The target is a transcriptional regulator with an XRE-family HTH domain from Amycolatopsis, possibly just one domain of it: MHEATPELGAALRAARKNAHWGVRELARRVGVHPAVISSWELGHRTPKPLDVAGILGALGVVGEQRQWILRMALTADLDRSLPGG

The starting antibody Fv, numbered sequentially along each chain (H: heavy, L: light, with target residues unprefixed), is: VH: DVQLQESGPSLVKPSQTLSLTCSVTGDSVARGIWSWIRKFPGNRLEYMGYVDFLGFTFYNPSLKSRISITRDTSKNQYYLDLNSVTTEDTATYYCANGGLSYWGQGTLVTVSA VL: DIVLTQSPATLSVTPGNSVSLSCRASQSVGYYLHWYQQKSHESPRLLIKYADLLESGIPSRFRGRGRGTRFRLSINSVETEDFGMYFCQQRQNFLQTFGGGTKLEIK

Backbone model:
Amino acid sequence: MHEATPELGAALRAARKNAHWGVRELARRVGVHPAVISSWELGHRTPKPLDVAGILGALGVVGEQRQWILRMALTADLDRSLPGG
Amino acid sequence: DVQLQESGPSLVKPSQTLSLTCSVTGDSVARGIWSWIRKFPGNRLEYMGYVDFLGFTFYNPSLKSRISITRDTSKNQYYLDLNSVTTEDTATYYCANGGLSYWGQGTLVTVSA
Amino acid sequence: DIVLTQSPATLSVTPGNSVSLSCRASQSVGYYLHWYQQKSHESPRLLIKYADLLESGIPSRFRGRGRGTRFRLSINSVETEDFGMYFCQQRQNFLQTFGGGTKLEIK
């Protein structure tokens, strides 16, 4: 099991908390069920890079932190499509 | 498990280039972000920079004119080159992943005449 | 550069007691602050990520809290394996920085 998905989830949770948003508000803004947001943050599912970009846009994450989180999203997406180990 | 290991000389003369290799097992340097950090005598840690999966780099501005971080995905390795070293570059050098959750064991490099 | 100031520089404690370490940032880092332990002749070990999230495999006696510019690491009922250096680290910017460290030592 690659650790990229849990790491991305933790970063997304931090970004949401920085914006002072709840899970339900974010879910409404990006058009998914709140359980989907929770699943992504806890590392139970890997969001697609476009989902991550939408989340960051909704939260107003810009600059270097946006670039960092998007790199994490791309890493997690690659790991999901490859064999474990 | 992901493992990182530094290798290279333990002694470098002033004005020379310090060159280190990080060998990665259990993951691919073709993905993710790969960092170099050093620890000076007296326990001060300094982030030096990274190379990412697209080959883009970030360098600490204090080192920008002297530092180069590169990779060789066929060998699953990435490298640190630090030019024109002085005794102030004496430190333990670590390689680490982007999240700094996996670290090499560190290698002490002494810069002296 | 974002400067992280840790206090105290040294903290002496008897095993079984609890301690709290401080990290103050020169400007807001939001929740993008992490805590590391480093024992003699070892590499740093990630303990807490994003201010309050315990890294996998780290004992639950470690707890982080804070946001913005003020952060604390608590260790409940210190054990003998906990002695060593503790560093905070921020990743608000690409230029990541570390605090000067707090040495936790046996009283």
């Amino acid at each position: 099991m690659h650790e990229a998905t849990p790491e991305l989830g933790a970063a997304l949770r931090a970004a949401r908390k920085n914006a002072h948003w709840g899970v339900r508000e974010l879910a409404r803004r990006v058009g998914v069920h709140p359980a989907v947001i929770s699943s992504w943050e806890l590392g139970h599912r890997t969001p697609k890079p476009l989902d991550v970009a939408g989340i960051l846009g909704a939260l107003g994450v810009v600059g270097e932190q946006r670039q960092w989180i998007l790199r994490m999203a791309l890493t997690a997406d690659l790991d999901r499509s490859l064999p474990g180990g | 498990d992901v493992q990182l290991q530094e290798s290279g000389p333990s002694l470098v003369k002033p004005s020379q280039t310090l060159s280190l290799t990080c060998s990665v097992t259990g993951d691919s340097v073709a993905r993710g972000i790969w960092s170099w950090i050093r620890k000076f005598p007296g326990n001060r840690l300094e982030y030096m920079g990274y190379v990412d999966f697209l080959g883009f780099t970030f360098y600490n501005p204090s080192l920008k004119s002297r530092i180069s971080i590169t990779r060789d995905t066929s060998k699953n390795q990435y490298y640190l080159d630090l030019n024109s070293v002085t005794t102030e570059d004496t430190a333990t050098y670590y390689c680490a992943n982007g999240g700094l959750s996996y670290w090499g064991q560190g290698t002490l490099v002494t810069v002296s005449a | 550069d974002i400067v992280l100031t840790q206090s105290p520089a040294t903290l002496s404690v008897t095993p079984g007691n609890s301690v709290s370490l401080s990290c103050r940032a020169s400007q807001s880092v939001g929740y993008y602050l992490h805590w590391y332990q480093q024992k003699s002749h070892e590499s740093p070990r990630l303990l807490i990520k994003y201010a309050d999230l315990l890294e996998s495999g780290i004992p639950s006696r470690f707890r982080g809290r804070g946001r913005g510019t003020r952060f604390r690491l608590s260790i409940n009922s210190v054990e003998t394996e906990d002695f060593g250096m503790y560093f905070c680290q921020q990743r608000q910017n690409f230029l990541q920085t570390f605090g000067g460290g707090t040495k936790l030592e046996i009283k």

All structures and outcomes here come from computer prediction, not from measurement.

Problem: L:Leu53 rests on the target's Ala10, L:Asn93 grazes Glu64, and L:Phe94 lies against Glu64, Gln67 and Trp68. What's L:L53T + L:N93Y + L:F94G likely to do to binding?

Solution: Likely diminish it. L:Gly94 keeps only a backbone hydrogen bond to Glu64, while L:Thr53 and L:Tyr93 hardly reach the target. Lost hydrophobic packing is the probable cost.

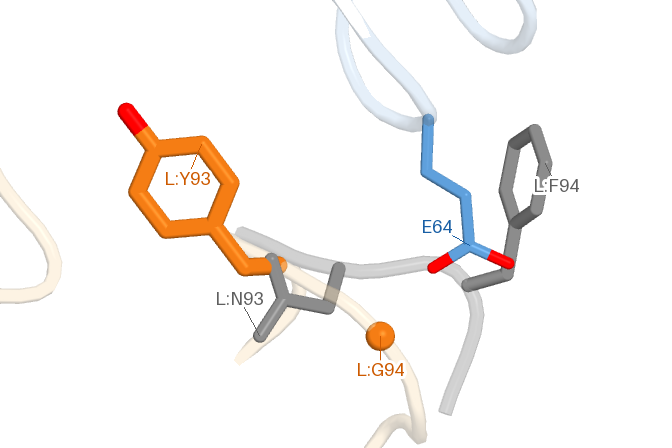
L:F94G + L:N93Y near Glu64, with the old binder overlaid on the new pose, old side chains in gray, new ones in orange and the target in blue. Only one of the repeated predictions is pictured each time, with dashes for its possible hydrogen bonds; the text counts only contacts that most of the models share.

Problem: H:Tyr102 hydrogen-bonds to Glu3, and L:Tyr31 leans on Lys17 and Asn18, with a backbone hydrogen bond to the latter. How's binding affected by H:Y102G + L:Y31P?

Solution: Very negatively, in the prediction. No reliable pose emerges, so any reason is a guess: glycine removes a contacting ring, and proline may distort CDR-L1.

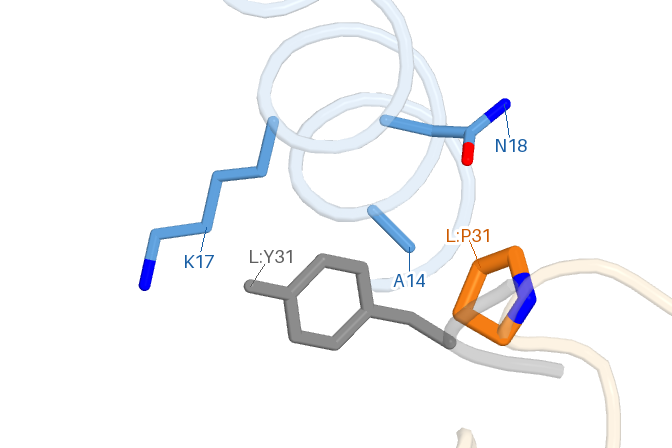
L:Y31P beside Ala14, Lys17 and Asn18.

Problem: H:Gly99, in CDR-H3, has no lasting contact with the target. Is H:G99T bad news for binding?

Solution: No, good news: predicted binding rises, and the swap is kept. Threonine sits against Glu7 and hydrogen-bonds to it. Its small side chain probably fills unused space while offering the carboxylate a hydroxyl partner.

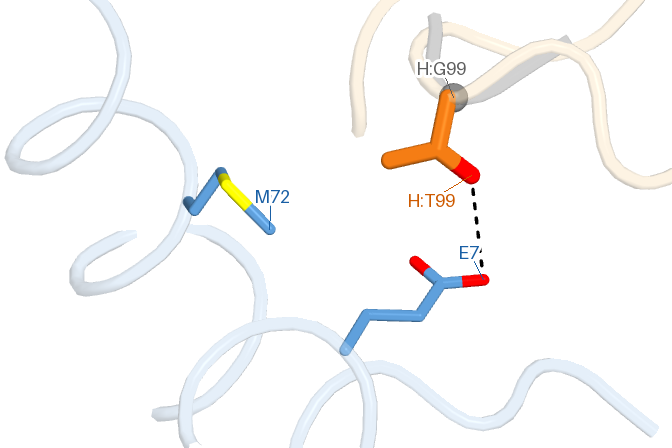
H:G99T with Glu7 and Met72.

Problem: H:Asp27 lies near the like-charged Asp79, H:Phe53 covers Arg71, Leu74 and Leu78, and L:Tyr50 spans Ala10, Ala11 and Ala14. What's H:D27E + H:F53L + L:Y50N likely to do to binding?

Solution: Likely weaken it relative to the best design so far. H:Leu53 reaches only Leu74, L:Asn50 only Ala14, and H:Glu27 leaves the repulsion in place. The smaller side chains seem unable to cover these helical patches as the rings do.

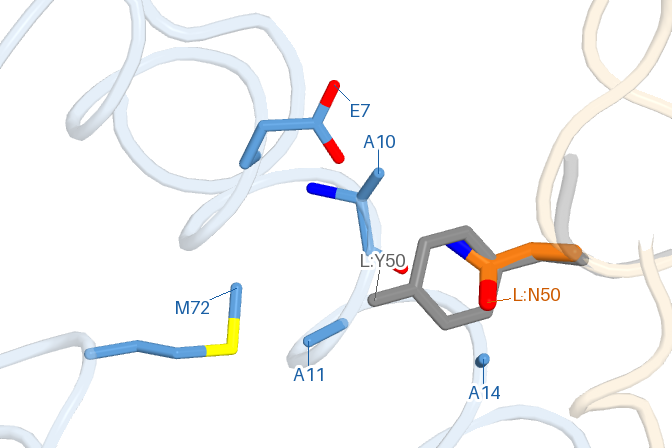
L:Y50N among Glu7, Ala10, Ala11, Ala14 and Met72.

Problem: L:Tyr50 lies across that alanine patch, and L:Asn93 brushes Glu64. How's binding affected by L:Y50I + L:N93H?

Solution: Negatively, by a large predicted margin. The binder cannot be placed with confidence, so contacts offer no explanation. Branched isoleucine may suit the patch less than a flat ring does, but the histidine could also contribute.

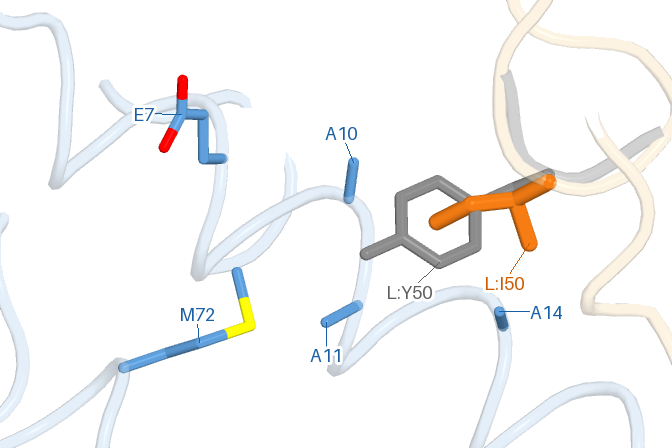
L:Y50I overlaid on the earlier pose, near Ala10, Ala11 and Ala14.

Problem: L:Tyr31 contacts Lys17 and Asn18, while L:Asn93 just reaches Glu64. Is L:Y31L + L:N93Y bad news for binding?

Solution: No, modelled binding improves, and both swaps carry forward. L:Leu31 keeps the old contacts and takes over Ala14 from L:Tyr32. Framework residue L:Arg67 gains a hydrogen bond to the Lys17 backbone, although CDR-L3 loses backbone bonds to Gln65. Since L:Tyr93 only skims Glu64, a snugger hydrophobic fit by leucine is plausible, but the swaps are not separated.

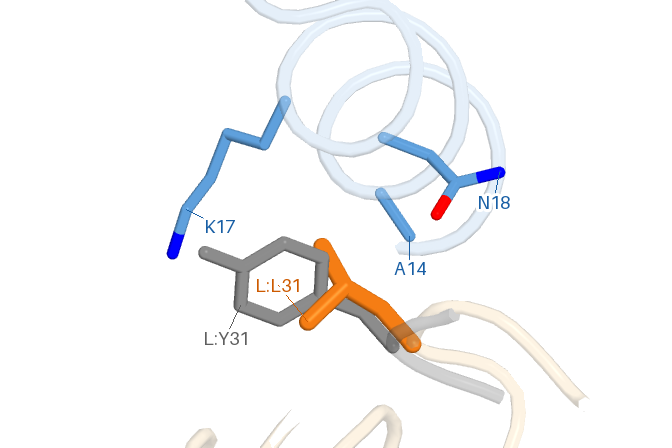
L:Y31L with Ala14, Lys17 and Asn18.

Problem: L:Gln92, in CDR-L3, now only grazes Gln65. What's L:Q92M likely to do to binding?

Solution: Likely nothing much, so glutamine stays. Methionine skims Glu64 and Gln65, and elsewhere H:Tyr50 gains a hydrogen bond to Arg71. This polar edge apparently gives a hydrophobic side chain little to grip.

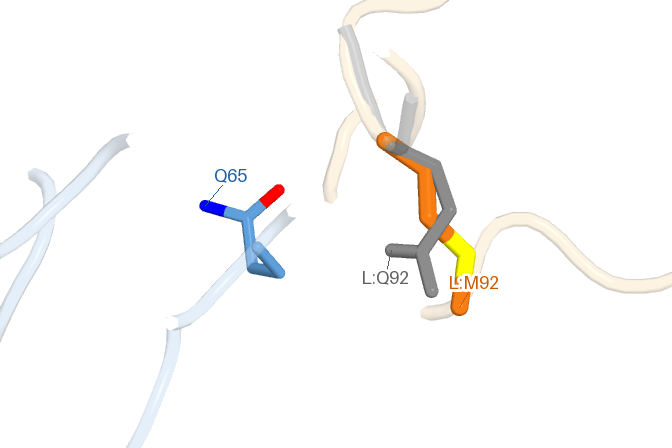
L:Q92M next to Gln65.

Problem: H:Asp52 forms a salt bridge with Arg71, and L:Leu31 nestles against Ala14, Lys17 and Asn18. How's binding affected by H:D52E + L:L31N?

Solution: Very negatively, as computed, and no trustworthy pose is found. Asparagine puts a polar amide where leucine supplies nonpolar packing, and glutamate moves the charge farther out. Either might disturb the fit.

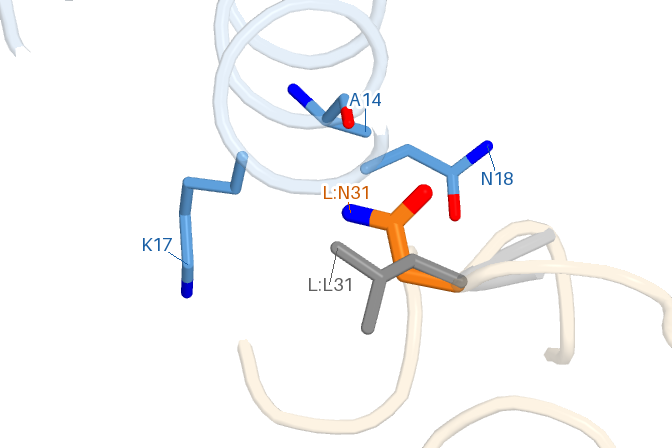
L:L31N overlaid on the earlier pose, by Ala14, Lys17 and Asn18.

Problem: H:Arg31 pairs with Asp79 and lies along Leu78 and Leu82. L:Leu31 meets Ala14, Lys17 and Asn18, and L:Gln92 brushes Gln65. Is H:R31K + L:L31H + L:Q92G bad news for binding?

Solution: Yes, predicted binding suffers badly, leaving no dependable contacts to inspect. Lysine keeps the charge but shortens the reach, histidine is more polar than leucine, and glycine may loosen CDR-L3. None can be singled out.

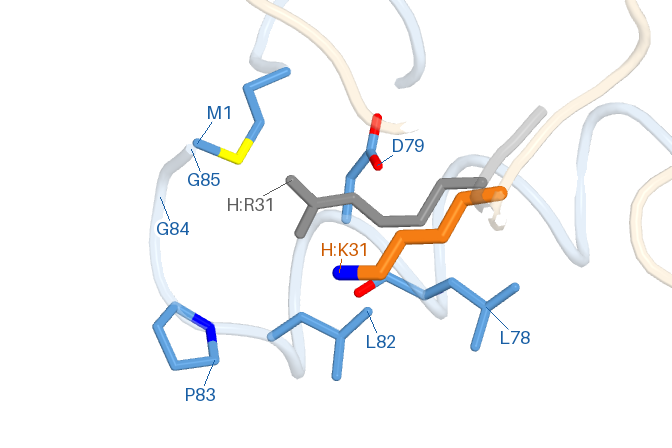
H:R31K overlaid on the earlier pose, near Leu78, Asp79 and Leu82.

Problem: H:Thr99 presses on Glu7, and L:Leu31 on Ala14, Lys17 and Asn18. What's H:T99G + L:L31Y likely to do to binding?

Solution: Likely diminish it. H:Gly99 scarcely reaches Glu7, L:Tyr31 lacks the Ala14 contact and the Asn18 backbone bond, and L:Arg67 lets go of Lys17 and His20. This variant is simply the starting design with L:N93Y, which suggests that this swap alone does not account for the earlier gains.

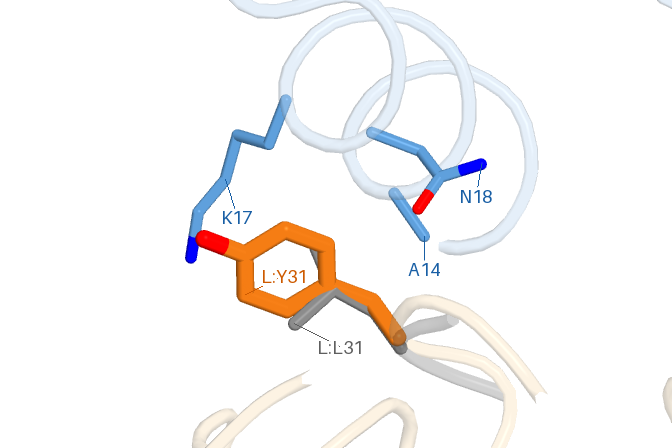
L:L31Y beside Ala14, Lys17 and Asn18.

Problem: H:Arg31 makes its salt bridge to Asp79, H:Tyr50 rests on Trp68, and L:Tyr50 covers the alanine patch. Is H:R31W + H:Y50N + L:Y50I bad news for binding?

Solution: Yes, binding is expected to fall sharply. H:Trp31 still meets Leu78 and Leu82 but cannot form the salt bridge, and H:Asn50 hardly touches Trp68. Those losses may explain the drop, particularly as L:Ile50 keeps its alanine contacts here.

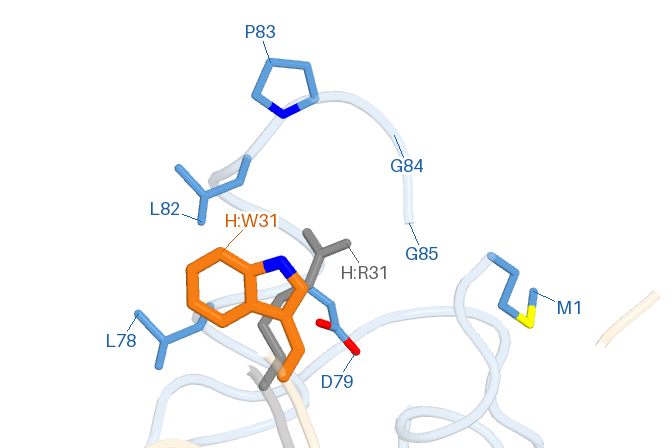
H:R31W with Leu78, Asp79 and Leu82.

Problem: In CDR-H1, H:Gly26 has no stable contact and H:Gly32 grazes Thr75. In CDR-H2, H:Asp52 pairs with Arg71. Is H:G26F + H:G32R + H:D52E bad news for binding?

Solution: No, good news: computed binding rises, and all three swaps join the best design so far. H:Arg32 hydrogen-bonds to the side chain and backbone of Thr75 and forms a salt bridge with Asp79. H:Arg31 and H:Phe53 also engage Thr75, and H:Tyr50 bonds to Arg71. Meanwhile H:Phe26 finds no steady partner and H:Glu52 gives up the salt bridge. The long, positive arginine looks like the main contributor, though no variant isolates it.

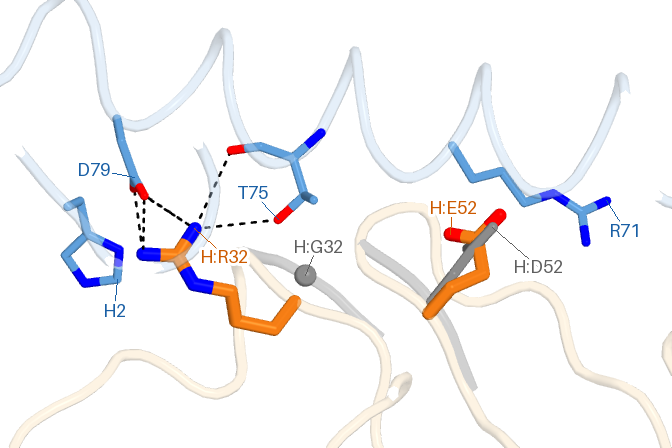
H:G32R + H:D52E among His2, Arg71, Thr75 and Asp79.

Problem: H:Phe53 now covers Arg71, Leu74, Thr75 and Leu78, and L:Tyr32 lies against Gln65. What's H:F53L + L:Y32R likely to do to binding?

Solution: Likely diminish it greatly. The pose is too uncertain to show why. Both variants with H:F53L fare poorly, hinting that the ring matters, but trading L:Tyr32 for a flexible, charged side chain may hurt too.

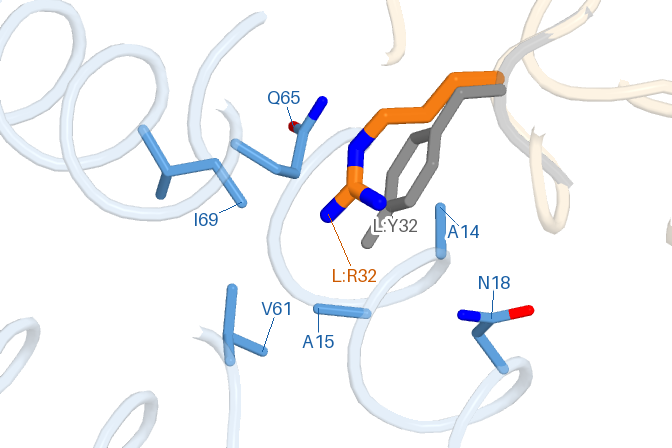
L:Y32R overlaid on the earlier pose, near Ala14, Asn18, Gln65 and Ile69.

Problem: H:Phe53 spans the same patch, H:Ser101 hydrogen-bonds to Glu7, and L:Gly30 skims Asn18. How's binding affected by H:F53W + H:S101E + L:G30T?

Solution: Negatively, with a steep predicted drop. H:Glu101 sets a negative charge beside Glu7, H:Trp53 reaches only Arg71 and Leu74, and both CDR-H1 arginines lose their bonds to Thr75. Repulsion and an oversized ring probably outweigh the new packing of L:Thr30 against Asn18.

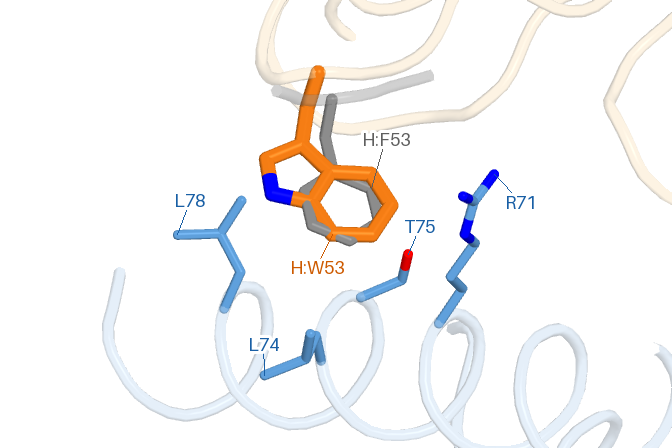
H:F53W with Arg71, Leu74, Thr75 and Leu78.

Problem: H:Arg32 holds Thr75 and Asp79, H:Ser101 bonds to Glu7, and L:Tyr50 lies on the alanines. Is H:R32L + H:S101Y + L:Y50F bad news for binding?

Solution: Yes, modelled binding suffers heavily. H:Leu32 touches Thr75 but makes none of arginine's polar bonds. H:Tyr101 rests on His2 instead of bonding to Glu7, and H:Thr99 loses its own Glu7 hydrogen bond. L:Phe50 preserves the alanine contacts, so the heavy-chain swaps are the likelier cause.

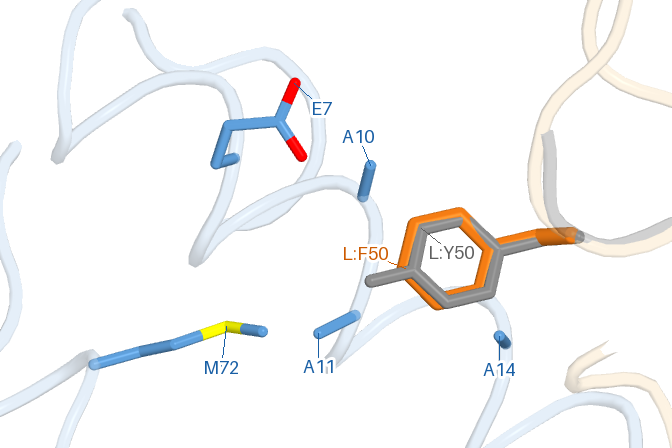
L:Y50F among Glu7, Ala10, Ala11, Ala14 and Met72.

Problem: L:Leu31 contacts Lys17 and Asn18, and L:Phe94 sits against Glu64, Gln67 and Trp68. What's L:L31Y + L:F94Y likely to do to binding?

Solution: Likely reduce it. Arg71 gains a hydrogen bond from L:Tyr94 and a salt bridge with H:Glu52, but loses its bond with H:Tyr50. Backbone bonds at Lys17 and Asn18 also go, along with some packing on Gln67 and Trp68. The new polar contacts apparently fail to repay these losses.

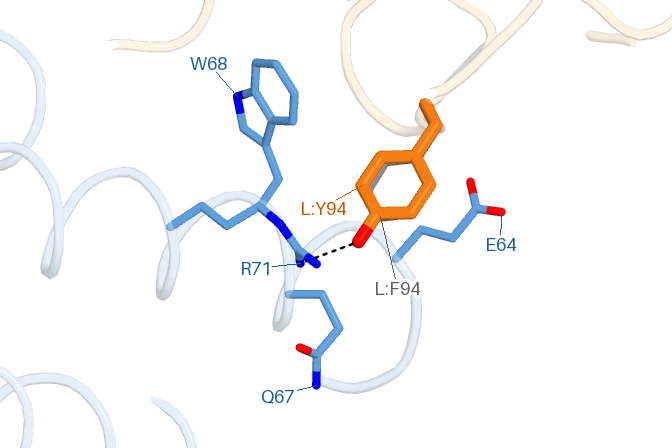
L:F94Y beside Glu64, Gln67, Trp68 and Arg71.

Problem: H:Thr99 and H:Tyr102 touch and hydrogen-bond to Glu7 and Glu3, respectively. How's binding affected by H:T99V + H:Y102F?

Solution: It isn't, really, according to the prediction, and neither swap is kept. Both hydrogen bonds vanish and H:Phe102 only brushes Glu3, but H:Val99 fits against Met72 as well as Glu7. Either the hydroxyls add little or the extra packing compensates.

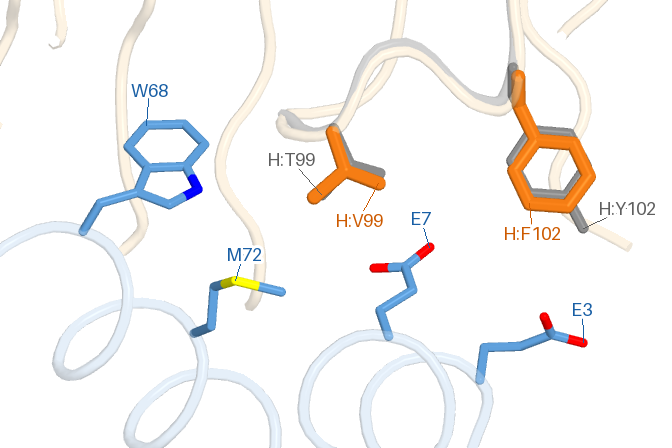
H:T99V + H:Y102F with Glu3, Glu7, Trp68 and Met72.

Problem: L:Leu31 lies against Lys17 and Asn18, and L:Gln92 now has a backbone hydrogen bond to Gln65. Is L:L31H + L:Q92G bad news for binding?

Solution: Yes, predicted binding falls a long way, with no credible pose to explain it. The pair evidently does harm even without H:R31K, which accompanies it in an earlier variant. Poorer packing in CDR-L1, a floppier CDR-L3, or both could be responsible.

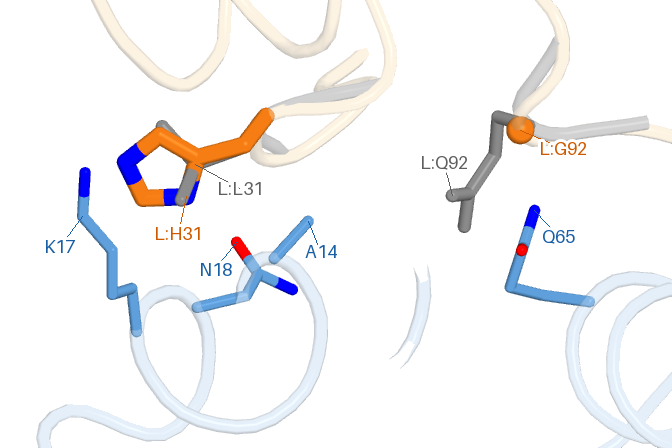
L:L31H + L:Q92G overlaid on the earlier pose, near Ala14, Lys17, Asn18 and Gln65.

The best design overall carries H:G26F + H:G32R + H:D52E + H:G99T + L:Y31L + L:N93Y. Its interface is confidently modelled, and it is predicted to bind far better than the starting design.

Its sequence is: VH: DVQLQESGPSLVKPSQTLSLTCSVTFDSVARRIWSWIRKFPGNRLEYMGYVEFLGFTFYNPSLKSRISITRDTSKNQYYLDLNSVTTEDTATYYCANGTLSYWGQGTLVTVSA VL: DIVLTQSPATLSVTPGNSVSLSCRASQSVGLYLHWYQQKSHESPRLLIKYADLLESGIPSRFRGRGRGTRFRLSINSVETEDFGMYFCQQRQYFLQTFGGGTKLEIK

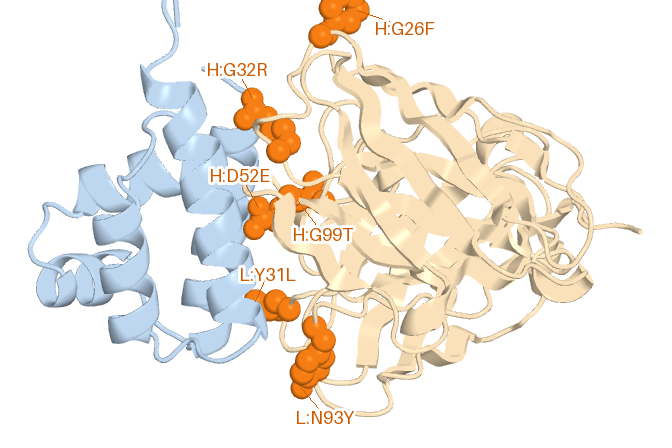
The final complex, with the target in pale blue, the binder in pale orange and the side chains that differ from the start as orange spheres.

The predictions favor a binder that meets this target's acidic spots with positive or small neutral side chains. That means arginine at H:32 to reach Thr75 and Asp79, supported by H:Arg31 along Leu78 and Leu82. Near Glu7, it means serine at H:101 and a compact branched residue at H:99, where threonine beats glycine and valine appears tolerated.

On the nonpolar patches, they favor rings: H:Phe53 over Leu74 and Leu78, H:Tyr50 and L:Phe94 around Trp68, and L:Tyr50 across Ala10, Ala11 and Ala14. Beside Lys17 and Asn18, the best-placed designs have leucine at L:31. The retained swaps at H:26, H:52 and L:93 make little contact and may be passengers.

The predictions argue against shrinking those rings, enlarging H:Phe53, placing an acid next to Glu7, putting proline or a polar residue at L:31, and introducing glycine at L:92 or L:94. Most of these preferences come from swaps made together, so each is an inference rather than an isolated effect.